User: A glutamate sits beside a leucine on a helix of my target, an ArsR/SmtB family transcription factor from Marinitoga. How does this nanobody meet that surface?

Target: MKNLLYKWGDIIFEKDVEKLANVFSVLGSPIRIKILSLLLERPYCVNHISKSLNISQPLASQHLKSLKENGFVICERDAQRIRYKISSEEFKEFLNKLISEIKKLEVIK

Starting nanobody: QVQLQESGGGLVQPGGSLRLSCTASESISSLHAVGWYRQISGKERELVARIHILIGVLDYSDSVKGRFTITRDNTKNTVYLQMNSLKRGDTAVYYCNALRISGSSNEDIWGQGTQVTVSS

Structure prediction before any mutation:
Amino acid sequence: MKNLLYKWGDIIFEKDVEKLANVFSVLGSPIRIKILSLLLERPYCVNHISKSLNISQPLASQHLKSLKENGFVICERDAQRIRYKISSEEFKEFLNKLISEIKKLEVIK
Amino acid sequence: QVQLQESGGGLVQPGGSLRLSCTASESISSLHAVGWYRQISGKERELVARIHILIGVLDYSDSVKGRFTITRDNTKNTVYLQMNSLKRGDTAVYYCNALRISGSSNEDIWGQGTQVTVSS
Repeated sequence: MKNLLYKWGDIIFEKDVEKLANVFSVLGSPIRIKILSLLLERPYCVNHISKSLNISQPLASQHLKSLKENGFVICERDAQRIRYKISSEEFKEFLNKLISEIKKLEVIK
Repeated sequence: QVQLQESGGGLVQPGGSLRLSCTASESISSLHAVGWYRQISGKERELVARIHILIGVLDYSDSVKGRFTITRDNTKNTVYLQMNSLKRGDTAVYYCNALRISGSSNEDIWGQGTQVTVSS
């Protein structure tokens, strides 16, 4: 039975099911999705993210910390500022594909 | 490839108003962001106003905040820039820009530009 999970586009074992569930749990926040959407364009500092989303800097930092701890974003130093960026090209491609497919779904429309 | 057509530029007196339109050849719902930049003669192209399509965030440059309003009409694939209280310093070529993100690639798509001239 476990081998039946291998055909969900990638190989899925029971440990991969738990990983997948954790990924969706972290991404299941409107605020974190909005942060990631901004970062698809380019790296941004906390100030910019906070201002753009009209949320407090502590709240933006809390969500960025959660994203960073789960490997979705990384920090880069730009002179005296810390900017956040999408952690990898692979994750950027995943996010873009996810957004594209969600826009096509009639069920969620 | 997405193409953008601007309209609505022209000559206006200080204090007047204009409305620019930018129509995309594809659904703007598929784009990451759509907005307006301008190039004042002798200067670099600068952001005027931008709407982030998915999350609805609006960005305005400080020089136009409170005077310009960006809106969209998804049924017409059109983004509008309402420009009120125009000043001589707003004279520029205004370009529509769309950001399309595909895979890991960011693509900026530019319209041809429309001249706005504020003169007495």

Advisor: That glutamate, target E41, forms a salt bridge with binder R50, numbering sequentially along each chain. CDR2 lies against target K34, S37, L38 and I99, while CDR3 reaches L40, E89, K92 and N96. All structures and binding effects here are a prediction model's presumably reasonable guesses, not measurements.

User: Call the best design so far the parent. What does the first step, S29T/L54F, do?

Advisor: Binder S29 hydrogen-bonds through its backbone to target K103, and L54 rests on target I99. Predicted binding is stronger, and both substitutions are kept. The contacts persist. Phenylalanine may cover the hydrophobic surface better, though neither substitution is tested alone.

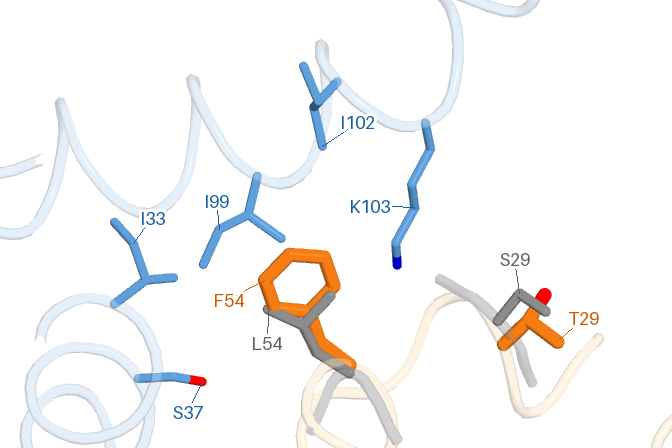
S29T/L54F near target I33, S37, I99, I102 and K103, with old side chains gray, new ones orange and target residues blue. Each close-up shows one of several predicted models, with close polar atoms joined by dashes; the text goes by what most predictions agree on, which may be fewer bonds.

User: What about S102R?

Advisor: Binder S102 only grazes target N96. Predicted affinity is about the same, so the parent stays. Arginine also just brushes N96, apparently finding no partner for its charge.

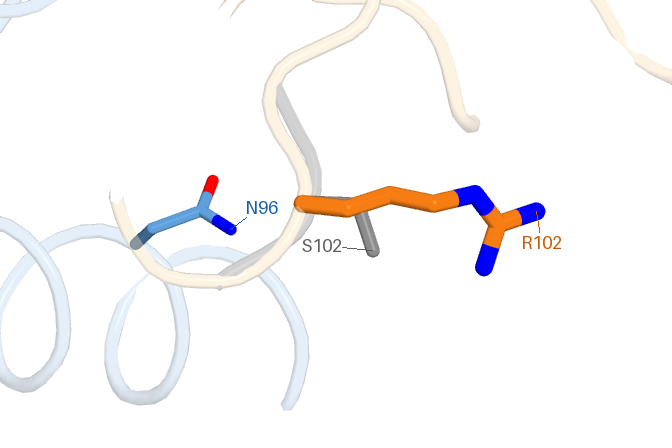
S102R beside target N96.

User: And I101L/S104E?

Advisor: Binder I101 lies against target L40 and N96, and S104 against E89, K92 and E93, with backbone hydrogen bonds to N96 and K92 respectively. Predicted binding is far weaker. L101 keeps the packing but not the bond, and E104 only skims E89 and E93. Repulsion between glutamates is plausible, though either substitution could contribute.

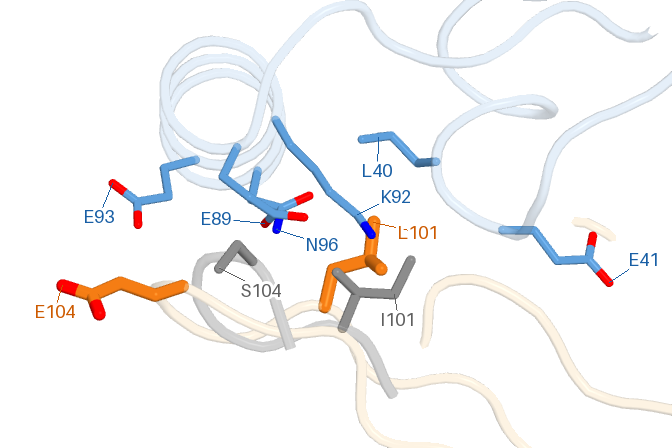
I101L/S104E near target L40, E89, K92, E93 and N96.

User: How does I55N fare?

Advisor: Binder I55 nestles against target K34, S37 and L38. The variant is a far poorer predicted binder, with no reliable placement on the target. A polar amide probably cannot replace isoleucine's hydrophobic packing.

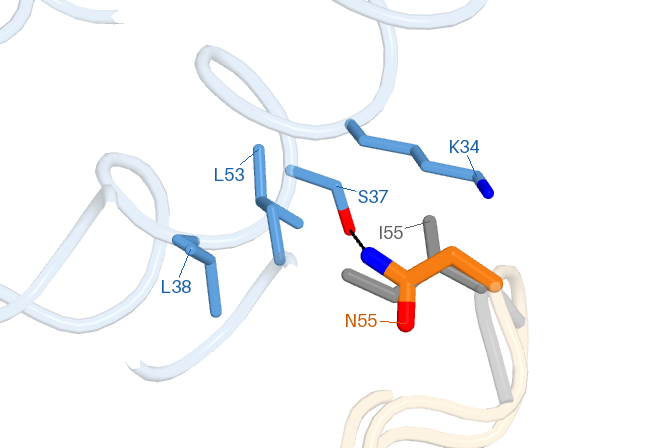
I55N near target K34, S37, L38 and L53.

User: What happens with R50K/S104Y?

Advisor: Binder R50 pairs with target E41 and hydrogen-bonds to Y44, while S104 meets target E89, K92 and E93. Predicted binding hardly changes, and the parent stands. Lysine keeps the salt bridge, and tyrosine bonds to E93. Binder H32 and H52 also gain hydrogen bonds, perhaps offsetting those lost to Y44 and K92.

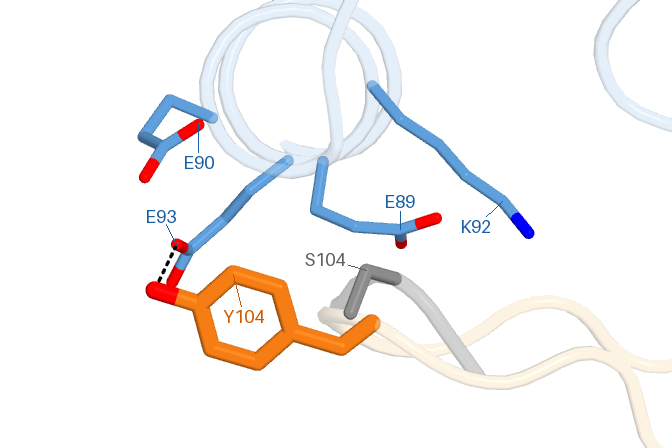
S104Y near target E89, E90, K92 and E93.

User: And D59G?

Advisor: Binder D59 hydrogen-bonds to target S52. The substitution is predicted to impair binding. Glycine makes no lasting contact, so the missing bond is a likely cause.

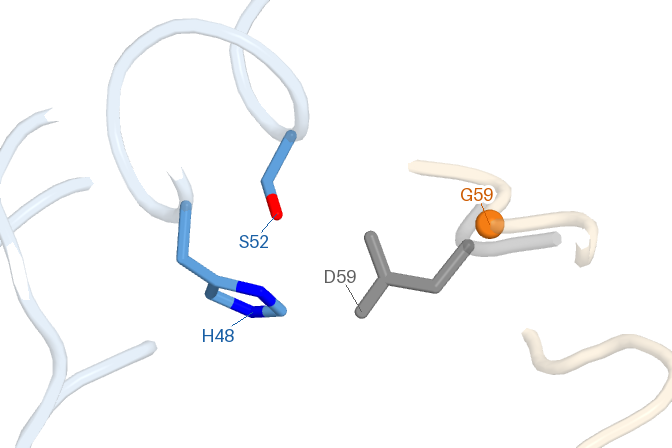
D59G near target H48 and S52.

User: What about S104D/N106D?

Advisor: Binder S104 sits against target E89, K92 and E93, and N106 hydrogen-bonds to K92 and the backbone of target L40 and E41. Predicted affinity is much lower, and the binding geometry becomes uncertain. Added negative charge probably suits this glutamate-rich area poorly.

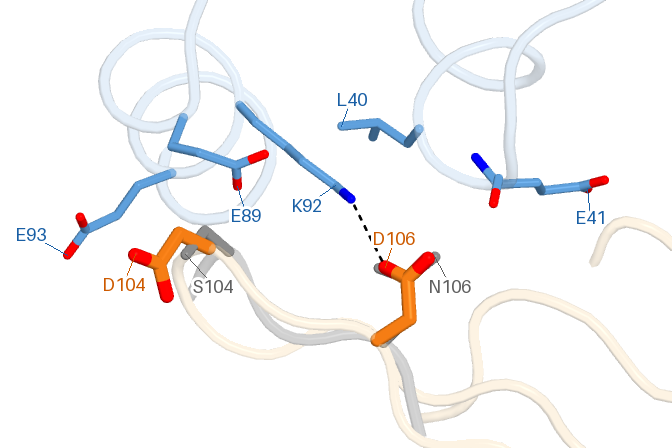
S104D/N106D near target L40, E41, E89, K92 and E93.

User: What does D59T do?

Advisor: It replaces the aspartate bonded to target S52. The variant is predicted to bind more weakly. Threonine finds no stable contact, perhaps reaching too short a distance. Binder H32 also loses its packing against target S37, and N106 its bond to target L40.

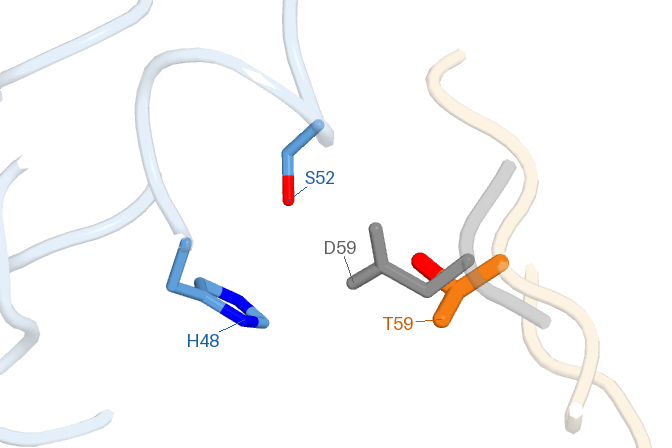
D59T near target H48 and S52.

User: And G103R/N106M?

Advisor: Binder G103 skims target K92, E93 and N96, while N106 bonds to target L40, E41 and K92. Predicted binding is weaker. Arginine only brushes the target, methionine leans on L40, and contacts shift elsewhere. Losing asparagine's hydrogen bonds may be the cost, though the substitutions cannot be separated.

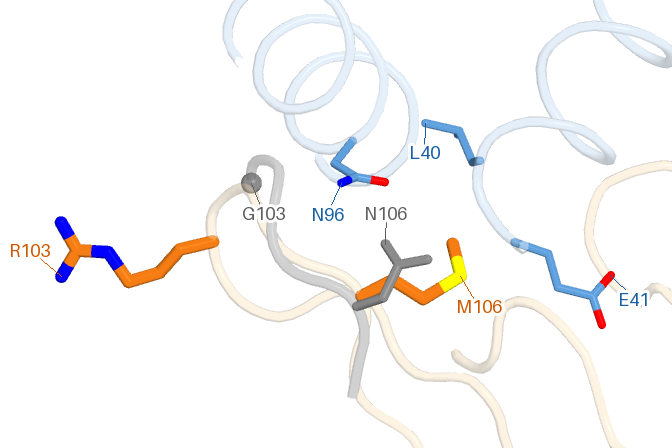
G103R/N106M near target L40, E41 and N96, with the old binder laid onto the new pose.

User: How about I55H/S102Y?

Advisor: Binder I55 contacts target K34, S37 and L38, and S102 grazes target N96. The pair is predicted to impair binding severely, and no convincing complex emerges. Given I55N, I suspect the loss of isoleucine, without excluding an effect of tyrosine.

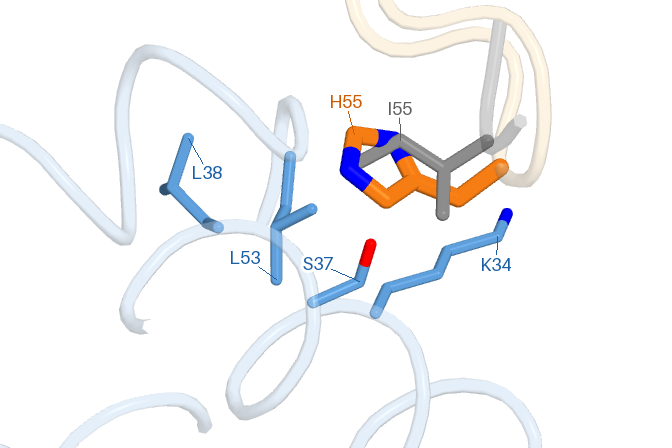
I55H near target K34, S37, L38 and L53.

User: And F54P?

Advisor: Binder F54 rests on target I99. Predicted affinity is far lower, leaving no trustworthy pose to inspect. Proline removes the aromatic surface and may also distort CDR2.

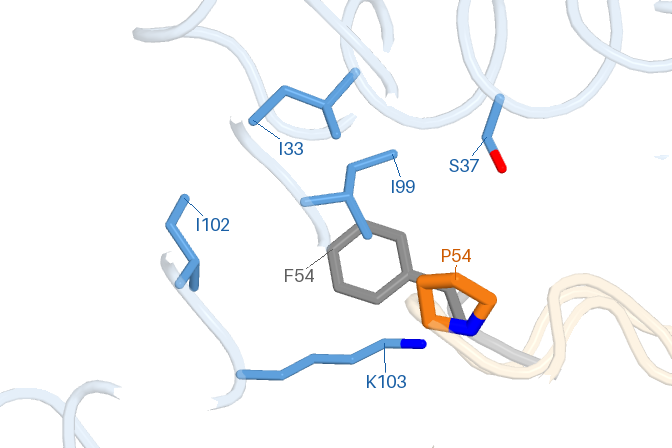
F54P near target I33, S37, I99 and I102.

User: What happens with D59A?

Advisor: The parent's D59 still bonds to target S52. The variant is a poorer predicted binder. Alanine makes no persistent contact, and binder H32 and I55 lose packing against target S37. Together with glycine and threonine, this suggests that aspartate's hydrogen bond matters.

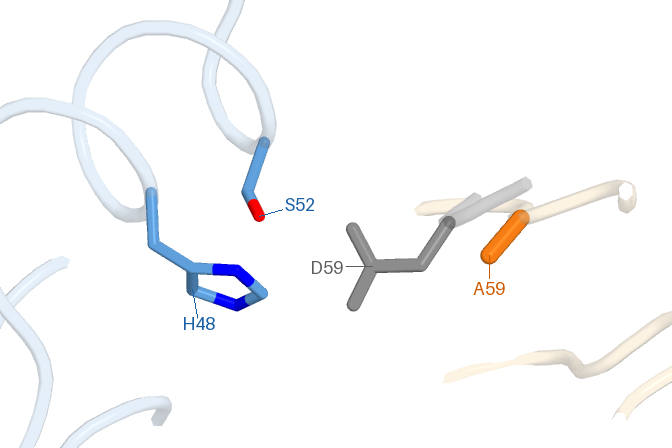
D59A near target H48 and S52.

User: What about H52R/S105I?

Advisor: Binder H52 lies against target L38, while S105 has no regular partner. This design is predicted to bind more tightly and becomes the parent. R52 keeps the L38 contact, adding a salt bridge to target E41 and a hydrogen bond to Y44, although binder V57 loosens from target S52. I105 stays unengaged, so arginine's reach and charge are the likelier explanation, though not an isolated one.

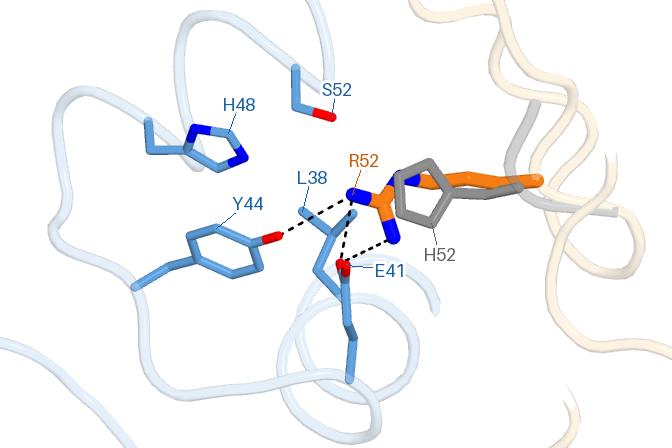
H52R near target L38, E41, Y44, H48 and S52.

User: And S30N/I101P?

Advisor: Binder S30 brushes target K103, and I101 rests on target L40. Predicted affinity is essentially unchanged, so neither is kept. N30 remains peripheral, and proline settles against target N96. Binder R52 gains packing against target E41 while R50 loses its salt bridge, so gains and losses may cancel.

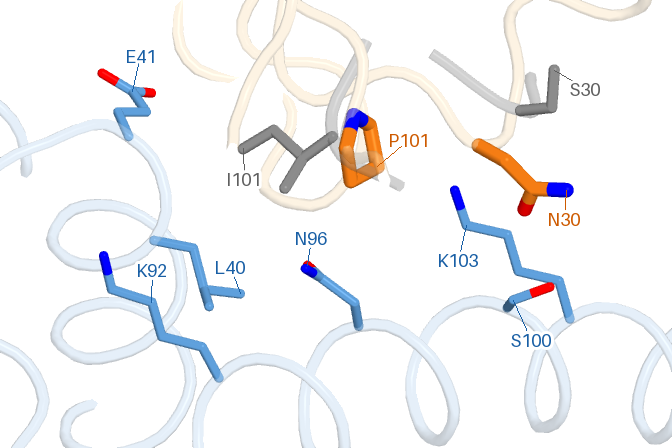
S30N/I101P near target L40, N96, S100 and K103.

User: What does V57T do?

Advisor: Binder V57 lightly touches target S52 and L53. This step is predicted to improve binding and is carried forward. Threonine touches them just as lightly. Binder H32 switches its hydrogen bond from target S37 to E41, while R50 loses its salt bridge and R52 its bond to target Y44. These contacts do not clearly explain the gain.

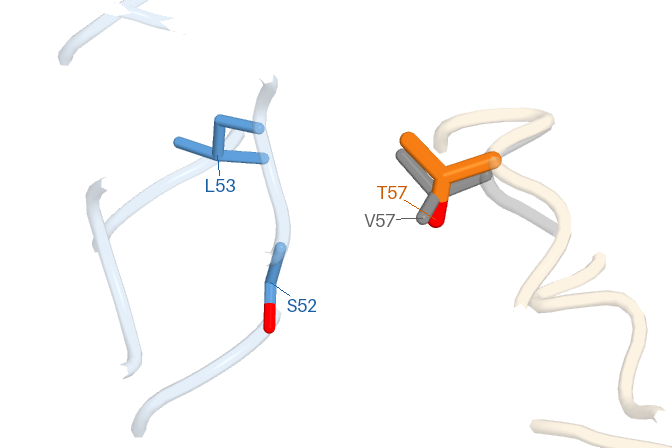
V57T beside target S52 and L53.

User: How does F54D/S104T fare?

Advisor: Binder F54 now covers target I33 and I99, and S104 bonds to target E89 and K92 while touching E93. Predicted binding is much weaker, with no dependable docking arrangement. A carboxylate facing isoleucines is the probable problem, though threonine may contribute.

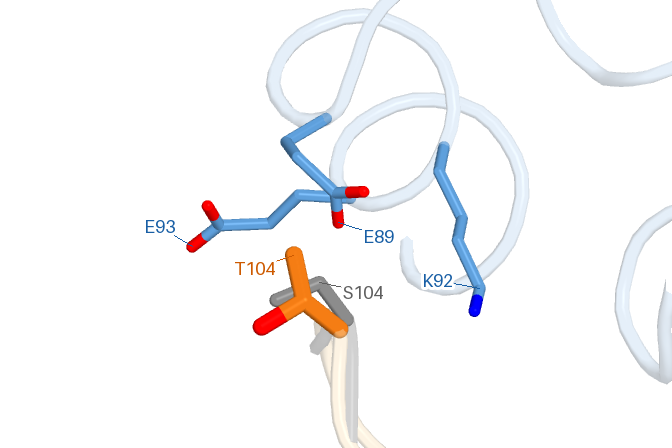
S104T near target E89, K92 and E93.

User: And L58I/S102R?

Advisor: Neither binder residue consistently touches the target. Predicted binding stays level, and the parent is retained. I58 stays unengaged and R102 grazes target N96, presumably too lightly to matter.

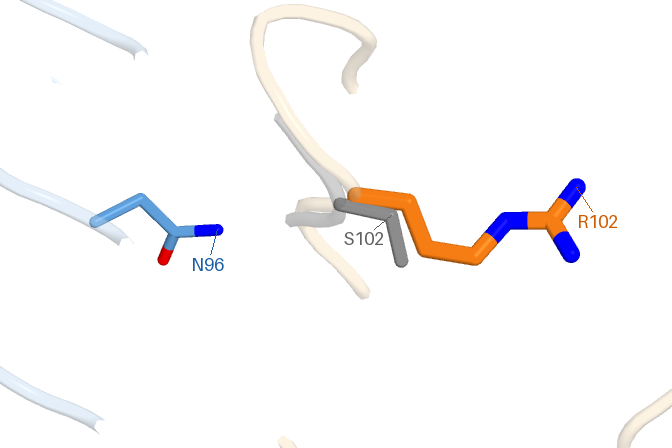
S102R beside target N96.

User: What about H32K?

Advisor: Binder H32 lies against target E41 and hydrogen-bonds to it. The variant is predicted to bind far more weakly. Despite its positive charge, lysine bonds to the backbone of target S37 instead. Other contacts rearrange, with binder I101 leaving target L40 and S104 leaving target E89. Histidine's compact ring may provide a fit that a flexible chain cannot.

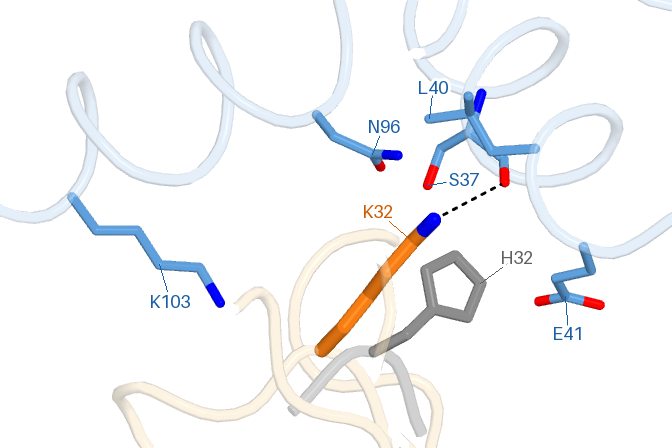
H32K near target S37, L40, E41, N96 and K103.

User: And T29E/I53L?

Advisor: Binder T29 bonds through its backbone to target K103, and I53 has no stable contact. Predicted affinity is similar, so the parent stays. Position 53 remains unengaged, and E29 keeps the bond, which probably depends little on the side chain.

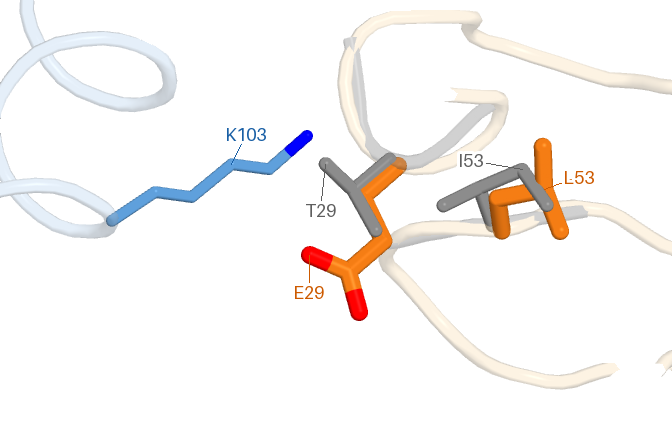
T29E/I53L with target K103.

User: Which design is best overall?

Advisor: The one carrying S29T/H52R/L54F/V57T/S105I. It has a confidently modelled interface and is a far better predicted binder than the start.

Its sequence: QVQLQESGGGLVQPGGSLRLSCTASESITSLHAVGWYRQISGKERELVARIRIFIGTLDYSDSVKGRFTITRDNTKNTVYLQMNSLKRGDTAVYYCNALRISGSINEDIWGQGTQVTVSS

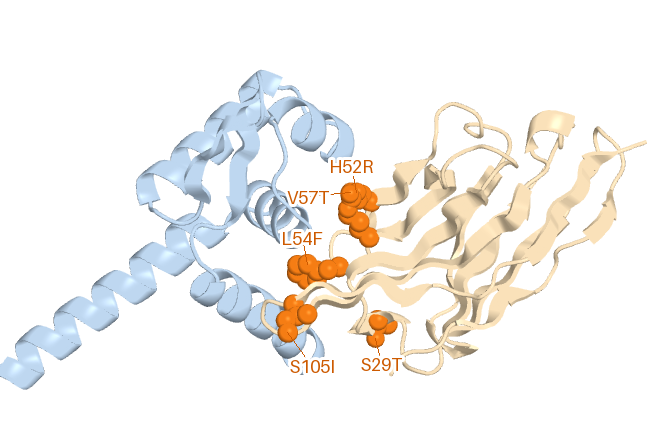
The final complex, with the target pale blue, the binder pale orange and side chains that differ from the start as orange spheres.

User: What does this target want from a binder?

Advisor: The predictions favor hydrophobic side chains in CDR2, with F54 against target I33 and I99, and I55 against target K34 and L38. Around target E41, they favor a long cationic arginine at binder position 52 and a histidine at 32. They also prefer threonine at 57, for unclear reasons, and aspartate at 59, although its bond to target S52 is not evident in the final complex.

In CDR3, the favored design sets I101 against target L40 and N96, and uses small polar side chains for hydrogen bonds: S104 to target E89 and K92, and N106 to K92 and the backbone of target L40 and E41.

The predictions argue against polar replacements at 55, proline at 54 and lysine at 32. They also disfavor acidic residues at 54, 104 and 106, though that evidence comes only from paired substitutions.